# An antibody Fv against a bacterial phosphoesterase

The target is a bacterial phosphoesterase, possibly one domain of a larger protein. Its site comprises a loop from tryptophan 60 to serine 67, a helical patch with the loop residue just before it, and neighbouring strands that carry arginines and leucines.

Target sequence: MRVAVFSDTHDRFPLGLAERFSVGSADEIWHLGDVCEPSGLVEFEQLGVPLRVVQGNCDWDVRWPLSLTLERAGLRFYLTHIPPSPSEVRRDVHAVLHGHTHQPRDEMIGGLRWLNPGSASQPRGGSRAGFAWLEVEGGRLTRWERVLI

Starting Fv: VH: DVQLQESGPSLVKPSQTLSLTCSVTGDTEESGQWSWIRKFPGNRLEYMGYVNQNGKSAYNPSLKSRISITRDTSKNQYYLDLNSVTTEDTATYYCANLADDYWGQGTLVTVSA VL: DIVLTQSPATLSVTPGNSVSLSCRASQSVKSGVHWYQQKSHESPRLLIKYARVRVSGIPSRFRGRGRGTRFRLSINSVETEDFGMYFCQQEHKKSLTFGGGTKLEIK

Structure prediction before any mutation:
């Protein structure tokens, strides 16, 4: 299965991004927080695939949880906006996905993978705006590929 | 599935505190904020406030001086306390998770001498 | 607070006919209006989120539209199970309020 992962859009949703997710055959879409203006998600809601949103610092929508634990293809993913300390993560989690820093991240710490797609609109630390493709199959995370916007 | 059940007194005297409990059963790992909403006679709905996964609460400004919404994670229960009630607080009270559109059945509370 | 004004207060319709329910916000809420149905002796049920996105399992005869301050819920070919109360609800800038409701009843 293929997931489109983006974050930290801050009221500035890139034009045509929903279409890119559709053309790229996203099975699911994850937004890791700081949507700020919920109306920016309407185009993504209308794609007809699941949209998961975790609440970030500027978010106030009572419909979005602060974190999610999702199981896909035998792997368990922890979605949150502010990265937790490693001791706060359940031992049965295979990857943590977060936003907040506006900087891409892909590193292994103690057998746990830590992923951040960076900001889709307001990159920091010399990074460029982007999102990521996440692919999973047969108990394995087979792809984490950042795509520039 | 998630089930929500309101419990508490059906009759409260003016000036007292109205206290209600929302008991939640089922899988709540993907749940966001837990809200209280009331429906007055005449079918007007009022959002009262929420408590989130971290125990932080936010309230309707019109109620802020009188309301407390709290939780007990070990019991999977959520509480509404409304102080200094008047007959104008007579309503059906619902607990809800608006993210997944889960609502309790509602409990009618009458405030009367 | 943002005030939502629903009209009409009561709408009588013969099953098979179509109706449109109005919700007006006192200030712009962009697309941040949601629609609920509440039948007698039931809890509210979400029909439409973000003005126009139908919730999974909601019949296609329900359609929402609008943005800014003017919103509508349409029900094409009303069925007998559709009678009850309809509420719009907004969530914008840390404000969450409901409209006064429209009662949809059999003519």
């Amino acid at each position: 299965m293929r997931v489109a992962v983006f974050s930290d859009t801050h009221d500035r949703f890139p034009l045509g991004l929903a279409e890119r997710f559709s053309v790229g055959s996203a099975d699911e879409i994850w937004h890791l927080g700081d949507v700020c203006e919920p109306s920016g998600l309407v185009e993504f809601e209308q794609l007809g695939v699941p949209l998961r949103v975790v609440q970030g610092n500027c978010d106030w929508d009572v419909r979005w949880p602060l974190s999610l634990t999702l199981e896909r293809a035998g792997l368990r993913f922890y979605l949150t906006h502010i990265p937790p300390s490693p001791s706060e993560v359940r031992r049965d989690v295979h990857a943590v996905l977060h936003g907040h820093t506006h900087q891409p991240r892909d590193e292994m710490i103690g057998g746990l993978r830590w992923l951040n797609p960076g900001s889709a609109s307001q990159p920091r630390g010399g990074s460029r705006a982007g999102f990521a493709w996440l692919e999973v199959e047969g108990g394995r995370l087979t792809r984490w590929e950042r795509v520039l916007i | 599935d998630v089930q929500l059940q309101e419990s508490g007194p059906s009759l409260v005297k003016p000036s007292q505190t109205l206290s209600l409990t929302c008991s939640v059963t089922g899988d709540t790992e993907e749940s966001g904020q837990w809200s209280w909403i009331r429906k007055f006679p005449g079918n007007r709905l009022e959002y009262m406030g929420y408590v989130n996964q971290n125990g932080k609460s936010a309230y309707n400004p019109s109620l802020k001086s009188r309301i407390s919404i709290t939780r007990d994670t070990s019991k999977n229960q959520y509480y509404l306390d409304l102080n200094s009630v008047t007959t104008e607080d007579t309503a059906t009270y619902y607990c809800a998770n608006l993210a997944d559109d889960y609502w309790g059945q509602g409990t009618l509370v009458t405030v009367s001498a | 607070d943002i005030v939502l004004t629903q009209s009409p207060a009561t709408l009588s319709v013969t099953p098979g006919n179509s109706v449109s329910l109005s919700c007006r916000a006192s200030q712009s809420v962009k697309s941040g209006v949601h629609w609920y149905q509440q039948k007698s002796h039931e809890s509210p049920r979400l029909l439409i989120k973000y003005a126009r996105v139908r919730v999974s399992g909601i019949p296609s005869r329900f359609r929402g539209r609008g943005r800014g301050t003017r919103f509508r819920l349409s029900i094409n070919s009303v069925e007998t199970e559709d009678f009850g109360m309809y509420f719009c609800q907004q969530e914008h800038k840390k404000s969450l309020t409901f409209g006064g409701g429209t009662k949809l009843e059999i003519k």

All structures and binding effects described here are computed, and none has been measured. Numbering runs sequentially along each chain rather than following an antibody scheme. Antibody residues are marked heavy or light; all others belong to the target.

1. The first mutant is light S31T + K49N + V53K + H92W. Light Lys49 forms a salt bridge with Glu45 and light Val53 rests against it, while light Ser31 and His92 graze Ser39 and Trp60, respectively. What these swaps do to predicted binding is weaken it greatly. No reliable pose emerges. Losing the charge pair at Glu45 may contribute, but the swaps cannot be separated.

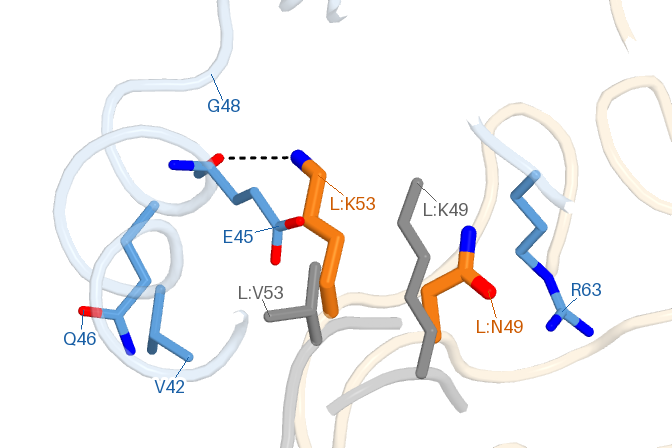
Light V53K and K49N near target Val42, Glu45 and Gln46, with old side chains gray, new ones orange and target residues blue. Only one of the repeated predictions is pictured each time, with dashes for its possible hydrogen bonds; the text follows the consensus of the predictions, so the two can differ.

2. Light R52M + H92F replaces an arginine that brushes Val42 and Gln46, and the histidine near Trp60. Upon these swaps, the complex is predicted to form far less readily. The model cannot place the antibody with confidence. Both swaps remove polar groups, but such faint original contacts do not explain so large an effect.

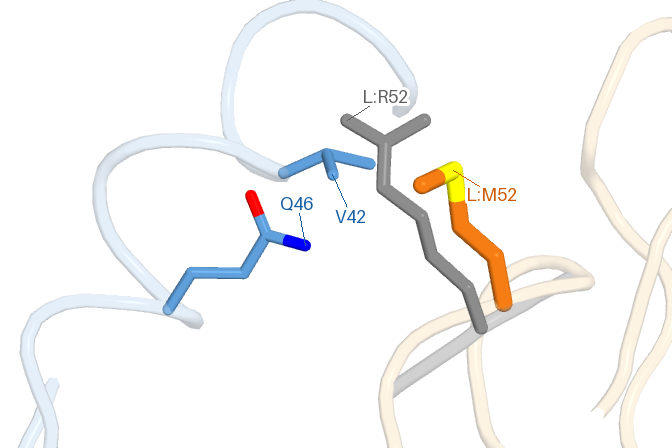
Light R52M beside target Val42 and Gln46.

3. In heavy E30Y + G32R + Y50S + L98T, heavy Glu30 starts out paired with Arg52 and lying against Leu68 and Leu70. Heavy Tyr50 covers Val62, heavy Gly32 skims Pro65, and heavy Leu98 skims Val62 and Arg63. Relative to the running best, the modelled interaction is much weaker. The pose is uncertain; plausibly, the smaller side chains uncover Val62 while arginine crowds the space that glycine left open.

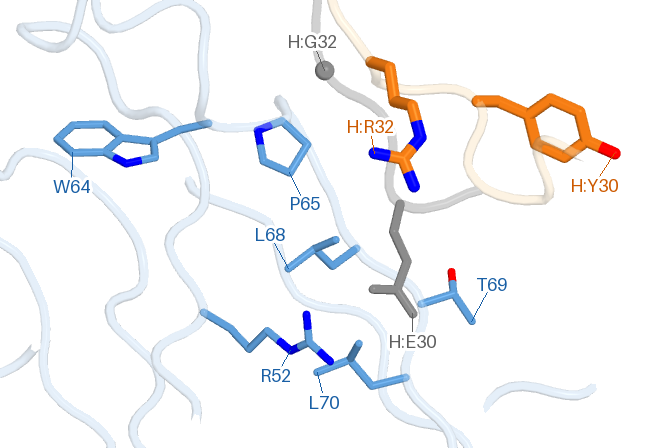
Heavy E30Y and G32R, overlaid on the earlier pose, near target Arg52, Pro65, Leu68 and Leu70.

4. Heavy N54K + light H92Y changes an asparagine lying against Leu66 and the histidine at the edge of Trp60. Against the target, this makes for a better predicted binder, and both swaps are carried forward. Heavy Lys54 keeps the Leu66 contact, light Tyr92 and Lys93 settle against Trp60, and heavy Glu29 switches its salt bridge from Arg90 to Arg52. Fuller coverage of the indole ring may help. Aromatic character is no guarantee, though, since tryptophan and phenylalanine at light 92 appear in mutants that fare badly.

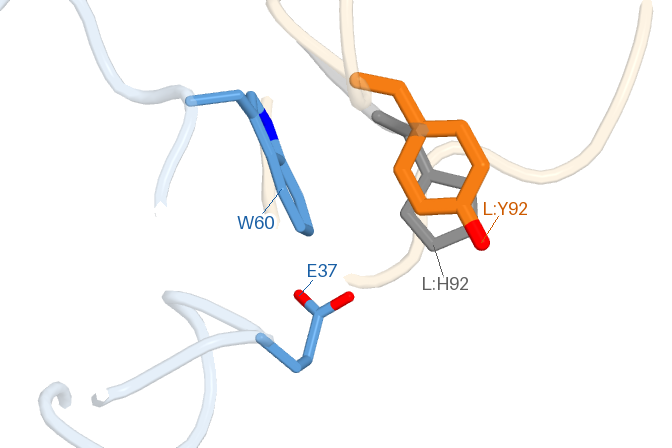
Light H92Y with target Glu37 and Trp60.

5. Next comes heavy S31A + L98I + light Y50S + Q89M. Heavy Ser31 grazes Pro65, and heavy Leu98 now contacts Val62 and Arg63 firmly. Light Tyr50 spreads over Pro38, Val42 and Glu45 and hydrogen-bonds to Asp61, while light Gln89 hydrogen-bonds to Arg63. Compared with the running best, this mutant is expected to bind far more weakly. Light Ser50 hardly reaches the helix, heavy Ala31 and light Met89 make no lasting contact, and heavy Ile98 keeps only Val62. Light Tyr36 also loses its bond to Arg63. The likely cost is an uncovered helix together with an arginine deprived of polar partners.

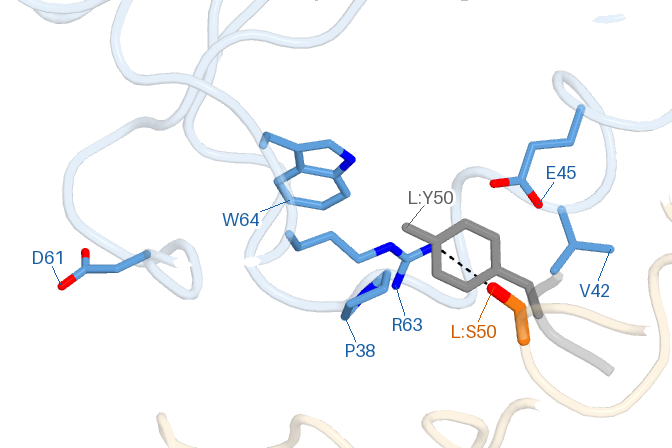
Light Y50S among target Pro38, Val42, Glu45 and Asp61.

6. Heavy E29Q + Q33I + light E91Y + K93I replaces polar residues in both chains. Heavy Glu29 pairs with Arg52 and Arg72, and heavy Gln33 touches Val62 and bonds to the Trp64 backbone. Light Glu91 lies along Trp60 to Val62, bonding to the Val62 backbone and pairing with Arg63, while light Lys93 meets Trp60. The predicted effect is a severe weakening of binding. No dependable pose is found, perhaps because the new side chains cannot form those salt bridges and isoleucine offers no side-chain hydrogen bond.

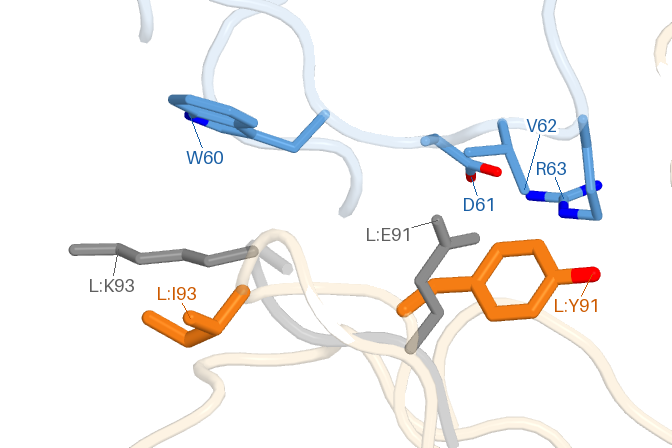
Light E91Y and K93I beside target Trp60, Asp61, Val62 and Arg63.

7. Heavy Y50F + light Y92K alters the tyrosines that rest on Val62 and Trp60, respectively. With these swaps, the modelled complex forms less readily. Heavy Phe50 reaches both Trp60 and Val62, and light Lys92 turns to a salt bridge with Glu37. Light Glu91, however, loses its hold on Trp60 and Val62. The new charge pair apparently does not make up for the looser fit along the loop.

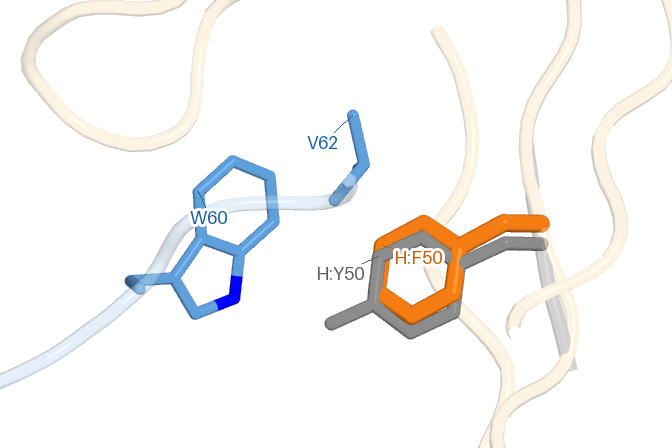
Heavy Y50F with target Trp60 and Val62.

8. Heavy A58F + light K30N changes an alanine with no persistent target contact and a lysine lying against Glu37. Relative to the running best, the predicted interaction is stronger, and both swaps are kept. Light Asn30 adds a hydrogen bond to Glu37, and heavy Gln33 gains contact with Pro65. Heavy Phe58 stays clear of the target. The new bond may help, or the phenylalanine may act indirectly; neither swap is tested alone.

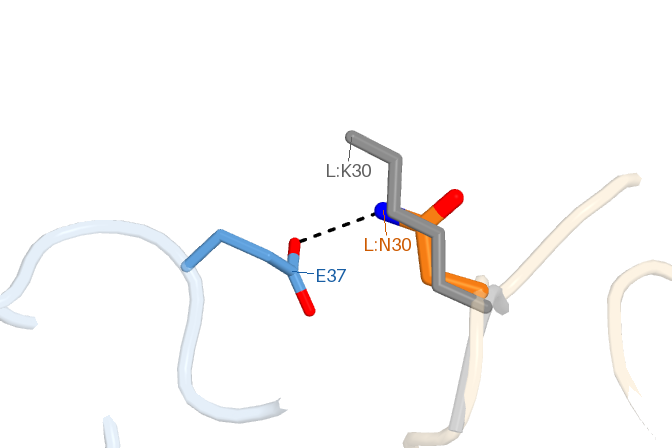
Light K30N next to target Glu37.

9. The next mutant is heavy Q33S + light H34W + Q89W + Y92H. Heavy Gln33 bonds to the backbone of Val62 and Trp64 and touches Pro65. Light His34 and Gln89 hydrogen-bond to Arg63, and light Tyr92 leans on Trp60. These swaps make for a far worse predicted binder. Heavy Ser33 loses the backbone bonds, neither new tryptophan hydrogen-bonds to Arg63, and light His92 drifts from the target. Serine is probably too short, and the bulky indoles are poor substitutes for the acceptors around a guanidinium group.

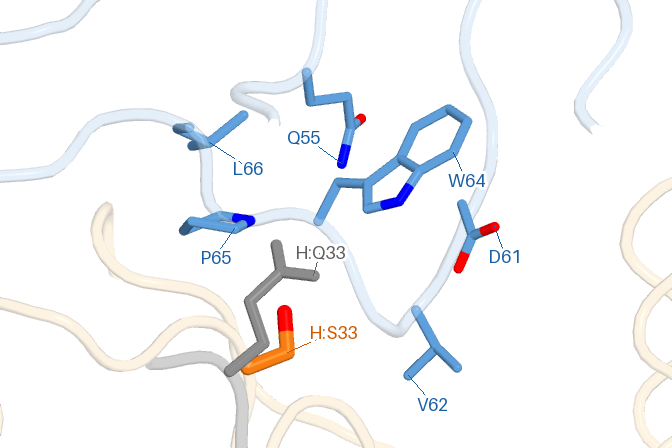
Heavy Q33S near target Val62, Trp64 and Pro65.

10. In heavy D100E + light E91S, heavy Asp100 only brushes Arg52. Light Glu91 runs along Trp60 to Val62 and bonds to the Val62 backbone, though it sits close to the like charge of Asp61. Set against the running best, the mutant is expected to bind more weakly. Heavy Glu100 remains marginal, while light Ser91 loses the bond and only skims the loop. The glutamate's reach at light 91 seems to be worth more than relief from charge repulsion.

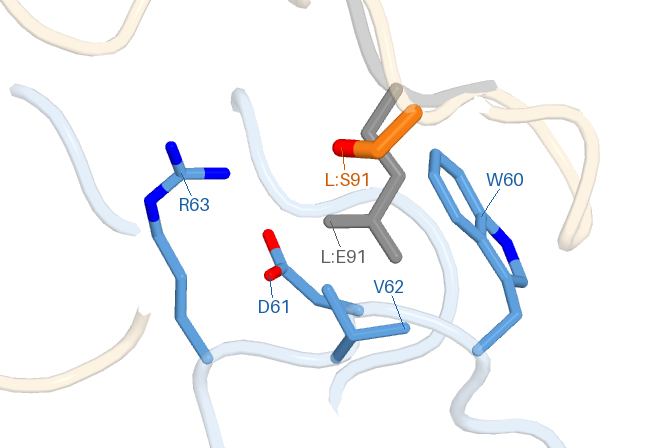
Light E91S with target Trp60, Asp61, Val62 and Arg63.

11. Heavy E30D + Q33N + D100E + light N30K shortens the glutamate paired with Arg52 and the glutamine bonded to the loop backbone. It also lengthens the aspartate near Arg52 and restores the lysine in place of the asparagine bonded to Glu37. What the swaps do to predicted binding is strengthen it, and this mutant becomes the running best. Heavy Asn33 preserves the bonds to Val62 and Trp64, and light Leu96 gains contact with Val62. Heavy Asp30 gives up the salt bridge, light Lys30 touches Glu37 without the hydrogen bond, and heavy Glu100 stays peripheral. A shorter amide may let the loop sit closer, but the contacts do not clearly explain the gain.

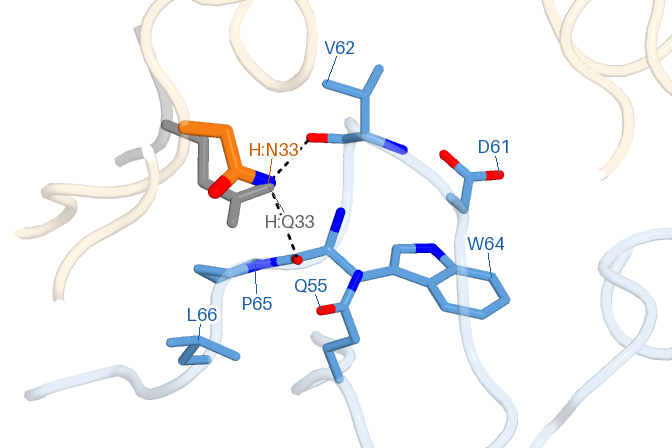
Heavy Q33N near target Val62, Trp64 and Pro65.

12. Heavy A99W + light R52H replaces an alanine set against Arg63 and an arginine that now contacts Val42 and hydrogen-bonds to Gln46. Upon these swaps, the complex is predicted to form much less readily. Heavy Trp99 reaches Val53, Arg63 and Trp64, but light His52 only grazes Gln46. Heavy Leu98 leaves Val62, and the light Ser31 backbone loses a bond to Ser39. The indole may wedge the partners apart, while histidine is probably too short to hold the helix.

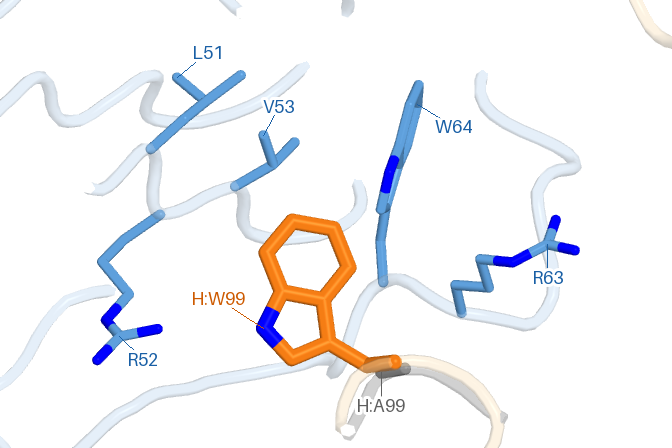
Heavy A99W among target Val53, Arg63 and Trp64.

13. Heavy N52K + light L96F enlarges the residues that touch Leu66 and Val62, respectively. Relative to the running best, the computed interaction is far weaker. No trustworthy pose results. Crowding at either position is a reasonable guess.

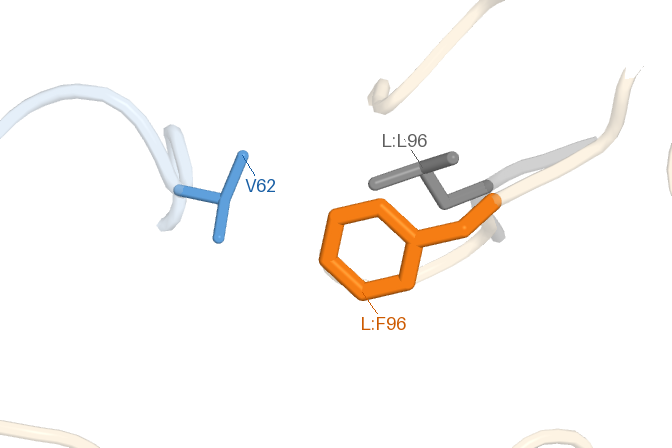
Light L96F, overlaid on the earlier pose, beside target Val62.

14. Heavy E29D + light K49H changes the glutamate paired with Arg52 and Arg72 and the lysine paired with Glu45. This makes for a worse predicted binder. Heavy Asp29 has no stable contact, and light His49 offers Glu45 only a hydrogen bond. Light His34 loses its bond to Arg63 and light Tyr92 leaves Trp60, although other residues move onto Trp60 and light Lys30 pairs with Glu37. The original salt bridges probably need long, charged side chains.

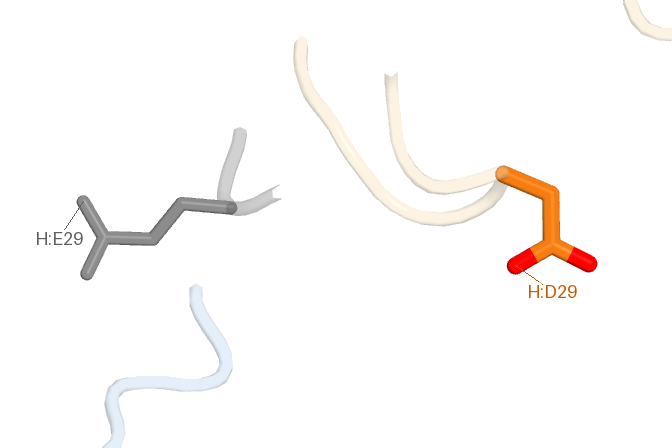
Heavy E29D, with the earlier antibody overlaid on the new pose and no target residue near enough to draw.

The best design overall is mutant 11, which has a confidently modelled interface and is predicted to bind far better than the start. It carries heavy E30D + Q33N + N54K + A58F + D100E + light H92Y.

Final Fv: VH: DVQLQESGPSLVKPSQTLSLTCSVTGDTEDSGNWSWIRKFPGNRLEYMGYVNQKGKSFYNPSLKSRISITRDTSKNQYYLDLNSVTTEDTATYYCANLAEDYWGQGTLVTVSA VL: DIVLTQSPATLSVTPGNSVSLSCRASQSVKSGVHWYQQKSHESPRLLIKYARVRVSGIPSRFRGRGRGTRFRLSINSVETEDFGMYFCQQEYKKSLTFGGGTKLEIK

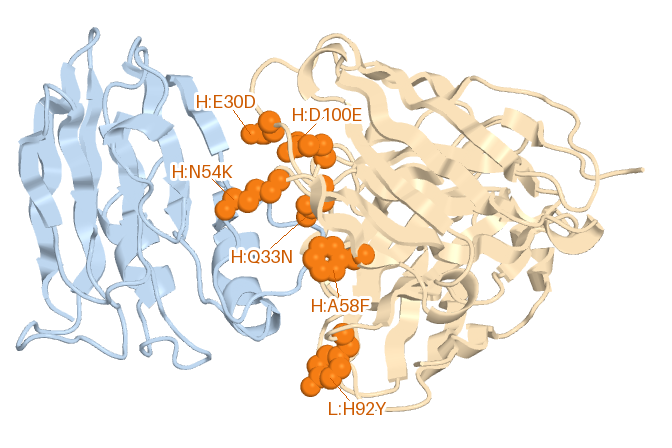
The final complex, with the target pale blue, the antibody pale orange and side chains that differ from the start as orange spheres.

The predictions favor a close fit around the loop from Trp60 to Ser67, although combined swaps leave individual contributions uncertain. Arg63 suits hydrogen-bonding partners at light His34, Tyr36 and Gln89, with a small residue at heavy 99. Val62 suits the nonpolar surfaces of heavy Tyr50, heavy Leu98 and light Leu96. The loop backbone takes amides at heavy 33 and 53 and the long side chain of light Glu91, while light Tyr92 and Lys93 cover Trp60, and heavy Asn52 and Lys54 cover Leu66.

On the flanks, the predictions favor the broad ring of light Tyr50 over the helix and long charged side chains: light Lys49 for Glu45, light Arg52 for Gln46, and heavy Glu29 for Arg52 and Arg72. They disfavor cutting key contacts back to serine, removing the polar partners of Arg63, and adding bulk where the loop already fits closely.